Minibinder variants against a Bacteroides DUF2023 family protein

Target, a DUF2023 family protein from Bacteroides: MGNGGNIPGEVKIFMNHLYEFKKGVRNMVLYTVKREHEGFMTQRLENQDISYIIQEVGETKINLFFGKPECLEAIRHMILRPLNQLTPEEDFILGAMLGYDICQQCKRYCGKRRA

Starting minibinder and first baseline: SPFEELLEEIKRKFKKSEKEIMKEPDSEKVKKGQQELFLKLVEIIVRKKEELGLSDEEVHEIYKELIKLFFEAIEKIQERENQ

Here is the predicted structure of the unmutated complex.
């Protein structure tokens, strides 16, 4: 698997996410990535005093959430379950925290709505 | 009850802020303002949950009402865009 230069592609993507968060573009980031990158990413976040949560996704991947403490607190209880098991309401709140387009999130919610 | 008081507080804050946000003629700025309002209110609910000892079920019901208010606000924006 080609890692451009000496830096894996997954790490480059993480660095772009971190850059966007630090510029204030996003309040919280979700990045699904191979578990092998966890140590590097969390060390970078800790060095910059950025809060994060790790959610296991099977045995080989993680969901890395990082962002403003208040956003992480709002989703803390939701992500004790796999993301595909969230209620439509929980999924909507998560999308809002991640800064997704609100009209697209509304369409997504209507497609998931249980009543 | 603490649950009913928080629910009414959230509804009141949403309605008050929505009126001010909807004065903006740029629909993209209104959408952003509504998202920021939504996130601020979720933060308040999270903090109040611990303060008031609310259950996860009570908080979920407040989230459902907040989402309903948000949808109504988005419908107003979409109607304005189509005029």
């Amino acid at each position: 698997m080609g890692n451009g230069g000496n830096i894996p592609g997954e790490v480059k993507i993480f660095m772009n996410h971190l850059y966007e968060f630090k510029k204030g573009v996003r309040n919280m980031v979700l990045y699904t990535v191979k578990r092998e990158h966890e140590g590097f990413m969390t060390q970078r976040l800790e060095n910059q005093d950025i809060s994060y949560i790790i959610q296991e996704v099977g045995e080989t991947k993680i969901n890395l959430f990082f962002g403003k403490p208040e956003c992480l607190e709002a989703i803390r209880h939701m992500i004790l379950r796999p993301l595909n098991q969230l209620t439509p309401e929980e999924d909507f709140i998560l999308g809002a925290m991640l800064g997704y387009d609100i009209c697209q999130q509304c369409k997504r919610y209507c497609g998931k709505r249980r009543a | 009850s603490p649950f009913e008081e928080l629910l009414e507080e959230i509804k009141r804050k949403f309605k008050k802020s929505e009126k001010e946000i909807m004065k903006e003629p740029d629909s993209e700025k209104v959408k952003k303002g509504q998202q920021e309002l939504f996130l601020k209110l979720v933060e308040i609910i999270v903090r109040k949950k611990e303060e008031l000892g609310l259950s996860d079920e009570e908080v979920h019901e407040i989230y459902k009402e907040l989402i309903k208010l948000f949808f109504e606000a988005i419908e107003k924006i979409q109607e304005r865009e189509n005029q």

Nothing here is measured; every structure and every effect on binding is predicted.

1. L39F with K49E greatly weakens predicted binding to the target. In the baseline, L39 on binder helix 2 rests against target A96 and M97, while binder K49 only grazes target H77. The mutant cannot be placed reliably, so its contacts are unknown. A rigid ring may be too bulky for the leucine's space, but the charge reversal at 49 could also contribute. Neither change is kept.

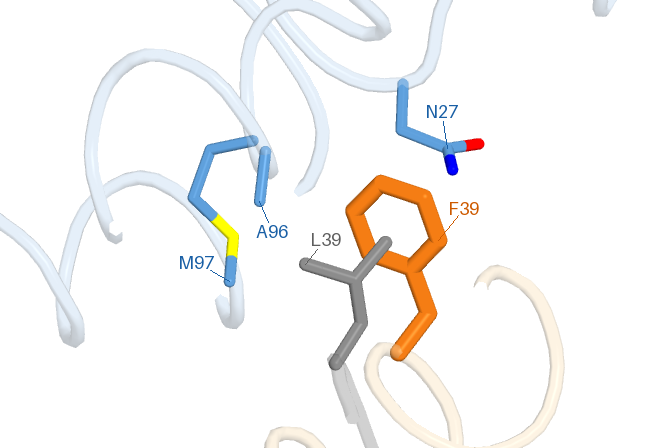
Binder change L39F, with the old side chain in gray, the new one in orange, and target N27, A96 and M97 in blue. Throughout, dashed lines are the polar contacts of just the one model drawn; the text counts only contacts that most of the models share.

2. The Y63F, F70L mutant, built from the baseline, is predicted to be the weaker binder. Both helix 3 positions keep their partners: 63 meets target I93, and 70 meets target F92 and I102. The contacts therefore do not explain the decline. The missing hydroxyl at 63 or the smaller nonpolar surface at 70 could be responsible, and the baseline stands.

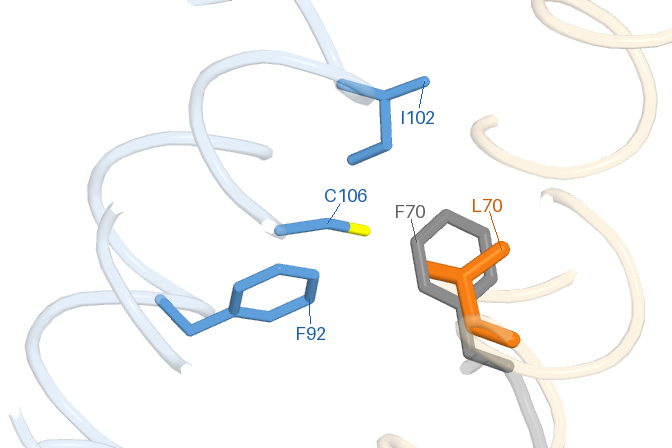
Binder change F70L, shown with target F92, I102 and C106.

3. What Y63L with F70V does is reduce predicted binding. The baseline sets aromatic rings against target I93, from position 63, and target F92 and I102, from position 70. With smaller aliphatic side chains at both, the binder's placement becomes uncertain. Poorer coverage of this hydrophobic surface is a plausible cause, and both changes are dropped.

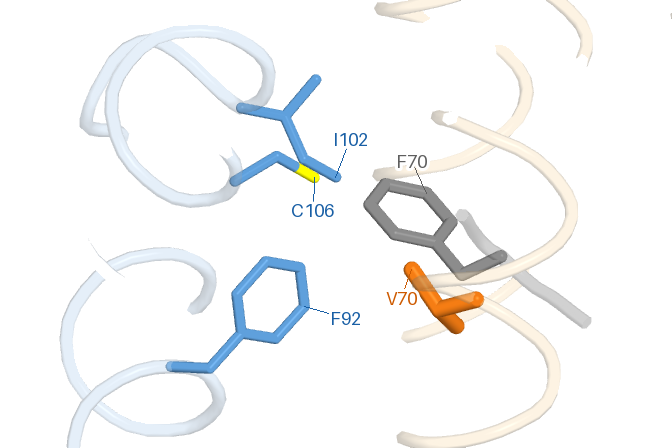
Binder change F70V, shown with target F92, I102 and C106.

4. V42K with F71Y sharply weakens modelled binding. In the baseline, V42 on helix 2 touches target M97, and F71 on helix 3 lies against target F92, C106, Y109 and C110. No dependable complex emerges for the mutant. Both changes bring polar groups to largely nonpolar sites, where shedding water is likely to be costly, though their effects cannot be separated. The baseline stays.

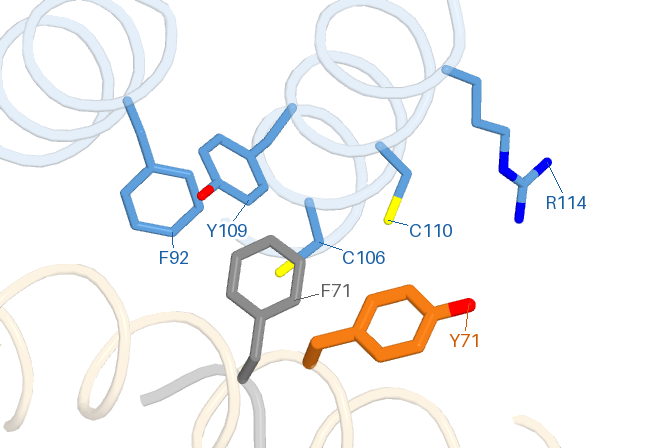
Binder change F71Y, shown with target F92, C106, Y109, C110 and R114.

5. Built from the baseline, the Y63L mutant is by far the weaker binder in the prediction. Binder Y63 leans on target I93, whereas leucine leaves the binding arrangement unresolved. This isolated change suggests that hydrophobicity is not enough here, and that tyrosine's reach, flat shape or hydroxyl matters. The contacts cannot say why the loss is milder alongside F70V in mutant 3. Y63 is retained.

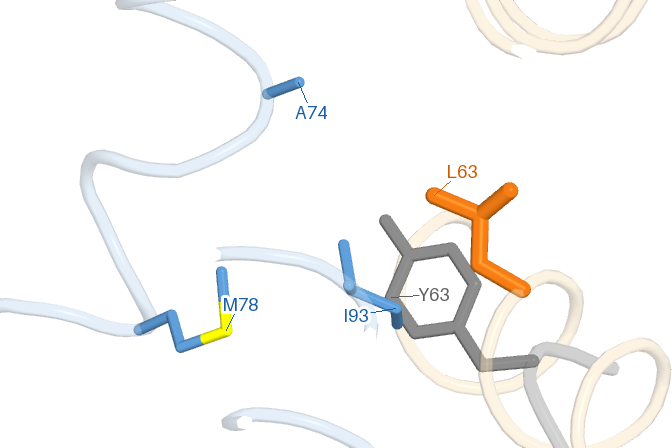
Binder change Y63L, shown with target A74, M78 and I93.

6. What F71V does is greatly boost predicted binding. Valine keeps the phenylalanine's contacts with target C106 and C110 and gives up those with F92 and Y109. Elsewhere, binder I74 reaches target C103, while binder L39 and F70 lose target A96 and F92, respectively. The large ring may crowd this spot, with a compact side chain letting helix 3 settle more comfortably. F71V is carried forward as the new baseline.

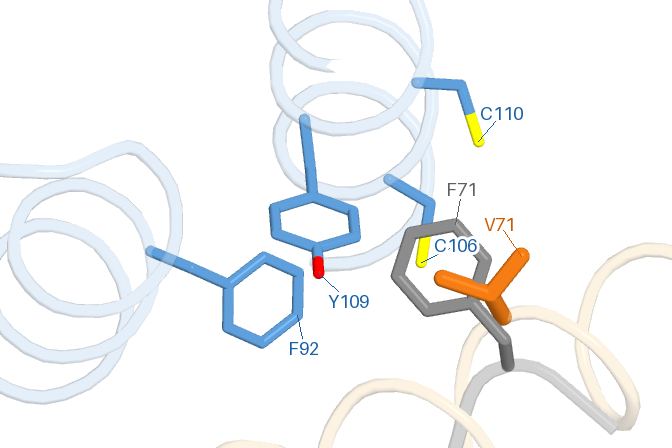
Binder change F71V, shown with target F92, C106, Y109 and C110.

7. F70M leaves predicted binding essentially unchanged. Baseline F70 touches target I102; methionine holds that contact and adds target F92, while binder L39 regains target A96. A long, flexible, nonpolar side chain appears able to stand in for the ring, but the restored contacts bring no clear advantage. The baseline keeps F70.

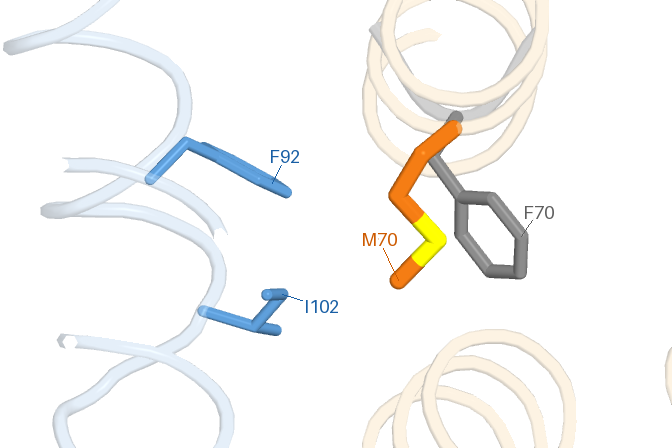
Binder change F70M, shown with target F92 and I102.

8. The D56G mutant is predicted to bind neither more strongly nor more weakly than the baseline. D56 on helix 3 just brushes target H77, and glycine has no lasting partner. Binder L39 and F70 recover target A96 and F92, and binder H60 hydrogen-bonds to target T87. In exchange, binder Q35 loses its hydrogen bond to the target Y100 backbone, and binder V71 and I74 part from target C110 and C103. Position 56 looks peripheral, and the change is not kept.

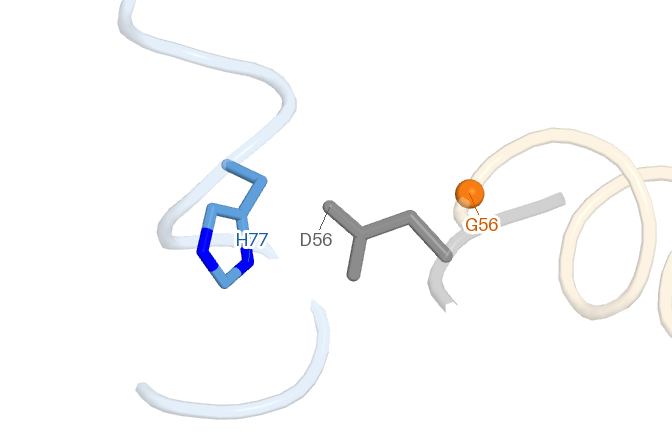
Binder change D56G, shown with target H77.

9. The effect of L39I with E43I is to boost predicted binding. On helix 2, I39 touches target A96 as well as the leucine's partner, M97. I43 lies against target E70 as the glutamate does, but without setting one negative charge beside another. Binder R47 gains a salt bridge to target E73, binder H60 a hydrogen bond to target E89, and binder V42 a contact with target I93. The links from binder Q35 to the target Y100 backbone and from binder I74 to target C103 disappear. Better fit at 39 and less repulsion at 43 are both plausible, and neither is isolated. Both changes join F71V in the baseline.

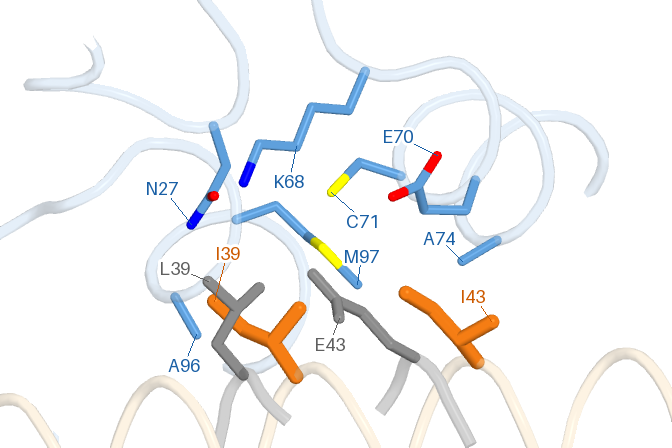
Binder changes L39I and E43I, shown with target residues including E70, A96 and M97.

10. Y63W with I67F severely weakens predicted binding. On helix 3, W63 still meets target I93, and F67 adds I93 to the isoleucine's partners, target E89, F92 and Y109. Binder K31 and I74 gain target I102 and C103, but binder H60 and K64 no longer rest against target T87 and E89. Enlarging two side chains a helical turn apart may lever that stretch of helix away from the target. Neither change is kept.

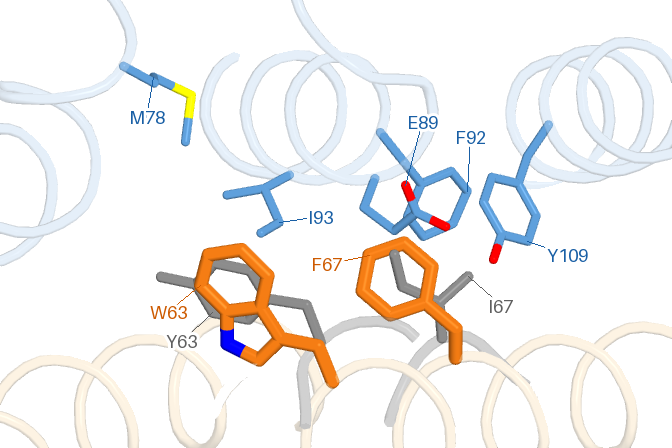
Binder changes Y63W and I67F, shown with target M78, E89, F92, I93 and Y109.

11. Made from the baseline, the V46K, R47N mutant is computed to be neither stronger nor weaker as a binder. V46 on helix 2 contacts target E73 and A74, while lysine retains only A74. N47 loses the arginine's salt bridge to target E73 and finds no stable replacement. That bridge may be dispensable, or the lysine may compensate by keeping a positive charge near the acidic patch. The baseline stands.

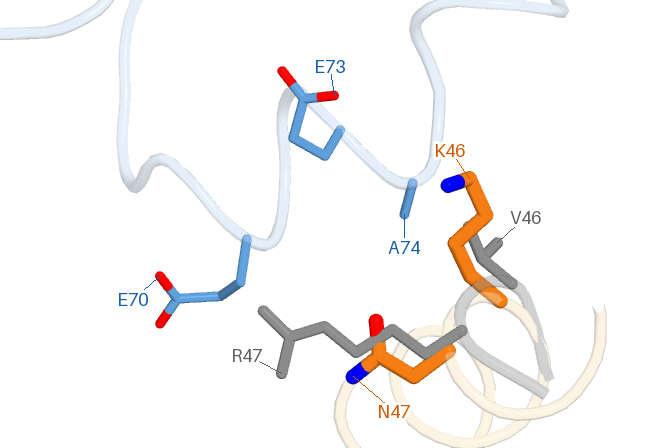
Binder changes V46K and R47N, shown with target E70, E73 and A74.

12. What K64F does, basically, is leave predicted binding as it is. K64 on helix 3 touches target E89 but sits near the like charge of target R113. Phenylalanine contacts both, while binder F70 loses target C106. Removing the charge may give up attraction to the glutamate as it relieves repulsion from the arginine. K64 stays.

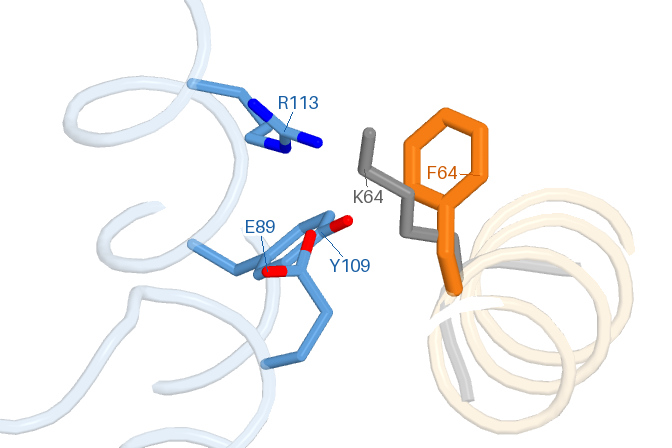
Binder change K64F, shown with target E89, Y109 and R113.

13. V46T with Q78L leaves modelled binding about the same. Threonine, close to valine in shape, preserves the contacts with target E73 and A74. On helix 3, L78 meets target C103 just as the glutamine does. Binder K31 gains target I102, and binder F70 loses target C106. Both changed sites seem tolerant of a shift in polarity, at least in combination. Neither change is carried forward.

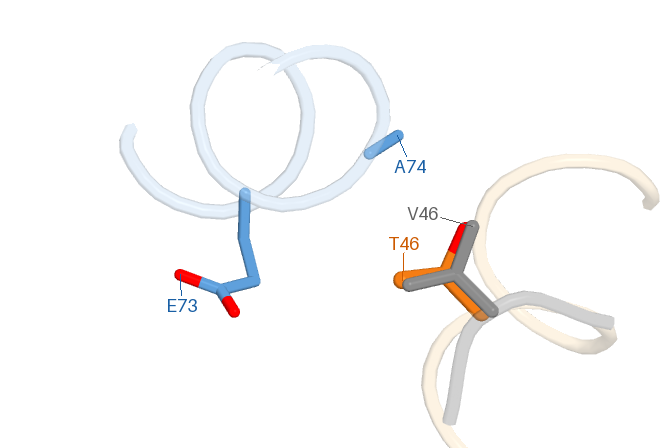
Binder change V46T, shown with target E73 and A74.

14. The I67L mutant is expected to bind about as well as the baseline. Leucine lies against the same target residues as isoleucine, E89, F92 and Y109, although binder H60 loses its hydrogen bond to E89. With size and hydrophobicity preserved, the position of the branch seems to matter little. The baseline keeps I67.

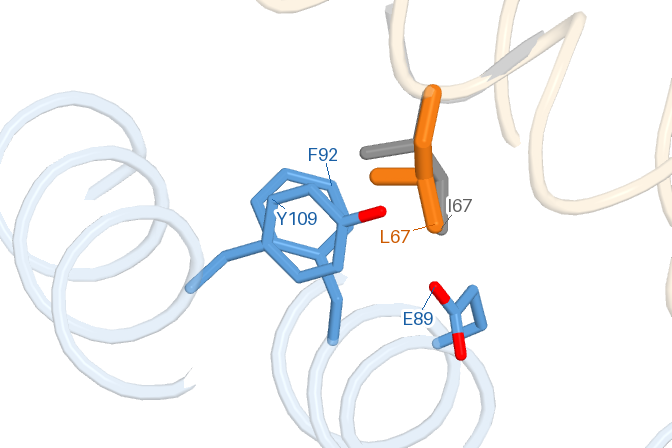
Binder change I67L, shown with target E89, F92 and Y109.

15. What V42S does is reduce predicted binding. Valine nestles against target I93 and M97, whereas serine only skims M97. Binder R47 loses its salt bridge to target E73, and binder H60 loses its packing against target T87 and its hydrogen bond to target E89. Binder I74 does gain target C103. The small polar side chain probably leaves a hydrophobic space underfilled, loosening the surrounding interface. V42 is retained.

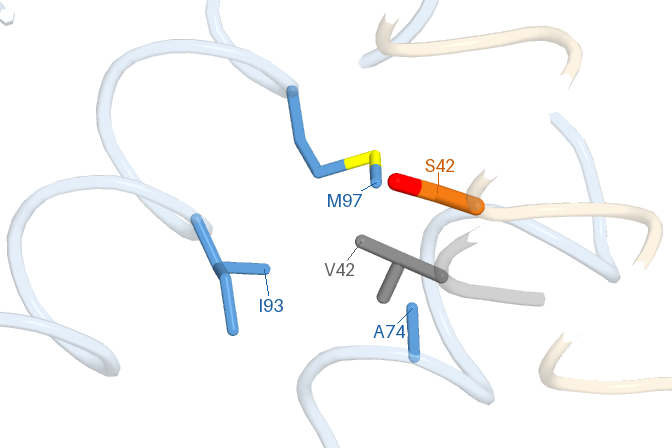
Binder change V42S, shown with target A74, I93 and M97.

16. I39Y with V42W greatly weakens predicted binding. Both positions still reach target M97, but 39 trades target A96 for N27 and C71, and 42 trades target I93 for A74. Binder V46 and F70 lose target A74 and F92, and the salt bridge from binder R47 to target E73 breaks. Binder Q35 regains its hydrogen bond to the target Y100 backbone, and binder I74 touches target C103, without offsetting the loss. Together the rings probably overfill the space under helix 2, and both are dropped.

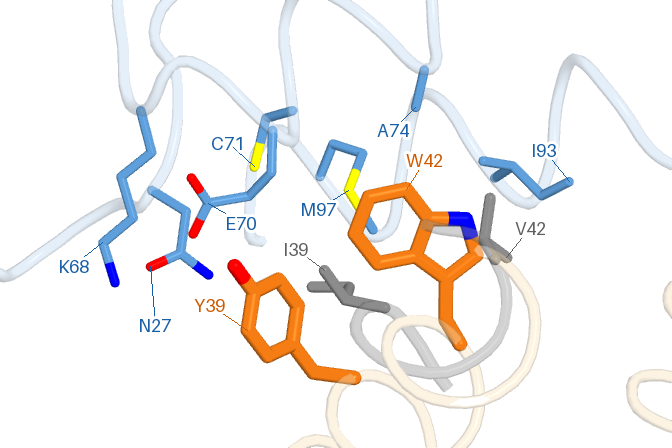
Binder changes I39Y and V42W, shown with target residues including N27, C71, A74, I93 and M97.

The best design overall is mutant 9, which carries L39I, E43I and F71V and is predicted to bind far more strongly than the start, with a confidently modelled interface.

Final sequence: SPFEELLEEIKRKFKKSEKEIMKEPDSEKVKKGQQELFIKLVIIIVRKKEELGLSDEEVHEIYKELIKLFVEAIEKIQERENQ

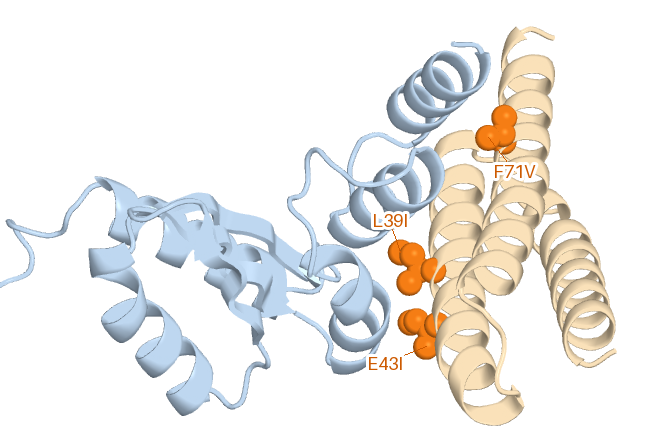
The whole final complex, with the target in pale blue, the binder in pale orange, and the side chains changed by L39I, E43I and F71V as orange spheres.

The predictions favor a binder whose helices 2 and 3 present a carefully sized hydrophobic face. On helix 2, F38, I39 and V42 cover target F92, I93, A96 and M97, although F38 is never varied. Branched aliphatic side chains fare best at 39 and 42, and isoleucine at 43, beside target E70, is favored over glutamate when paired with I39. On helix 3, the preferences are tyrosine at 63 against target I93, isoleucine or leucine at 67, and phenylalanine or methionine at 70 against target F92 and I102. Compact valine at 71, against target C106, gives the clearest predicted gain from a single change.

Binder positions 46, 47, 56, 64 and 78 appear to tolerate the substitutions tried. The predictions argue against leucine at 63, serine at 42 and a large ring at 71. From combined changes only, they also caution against lysine at 42, aromatic rings at 39, 42 or 67, phenylalanine or tryptophan at 63, and leucine or valine at 70. In the core of this interface, the size and shape of a side chain appear to matter more than how many target residues it touches.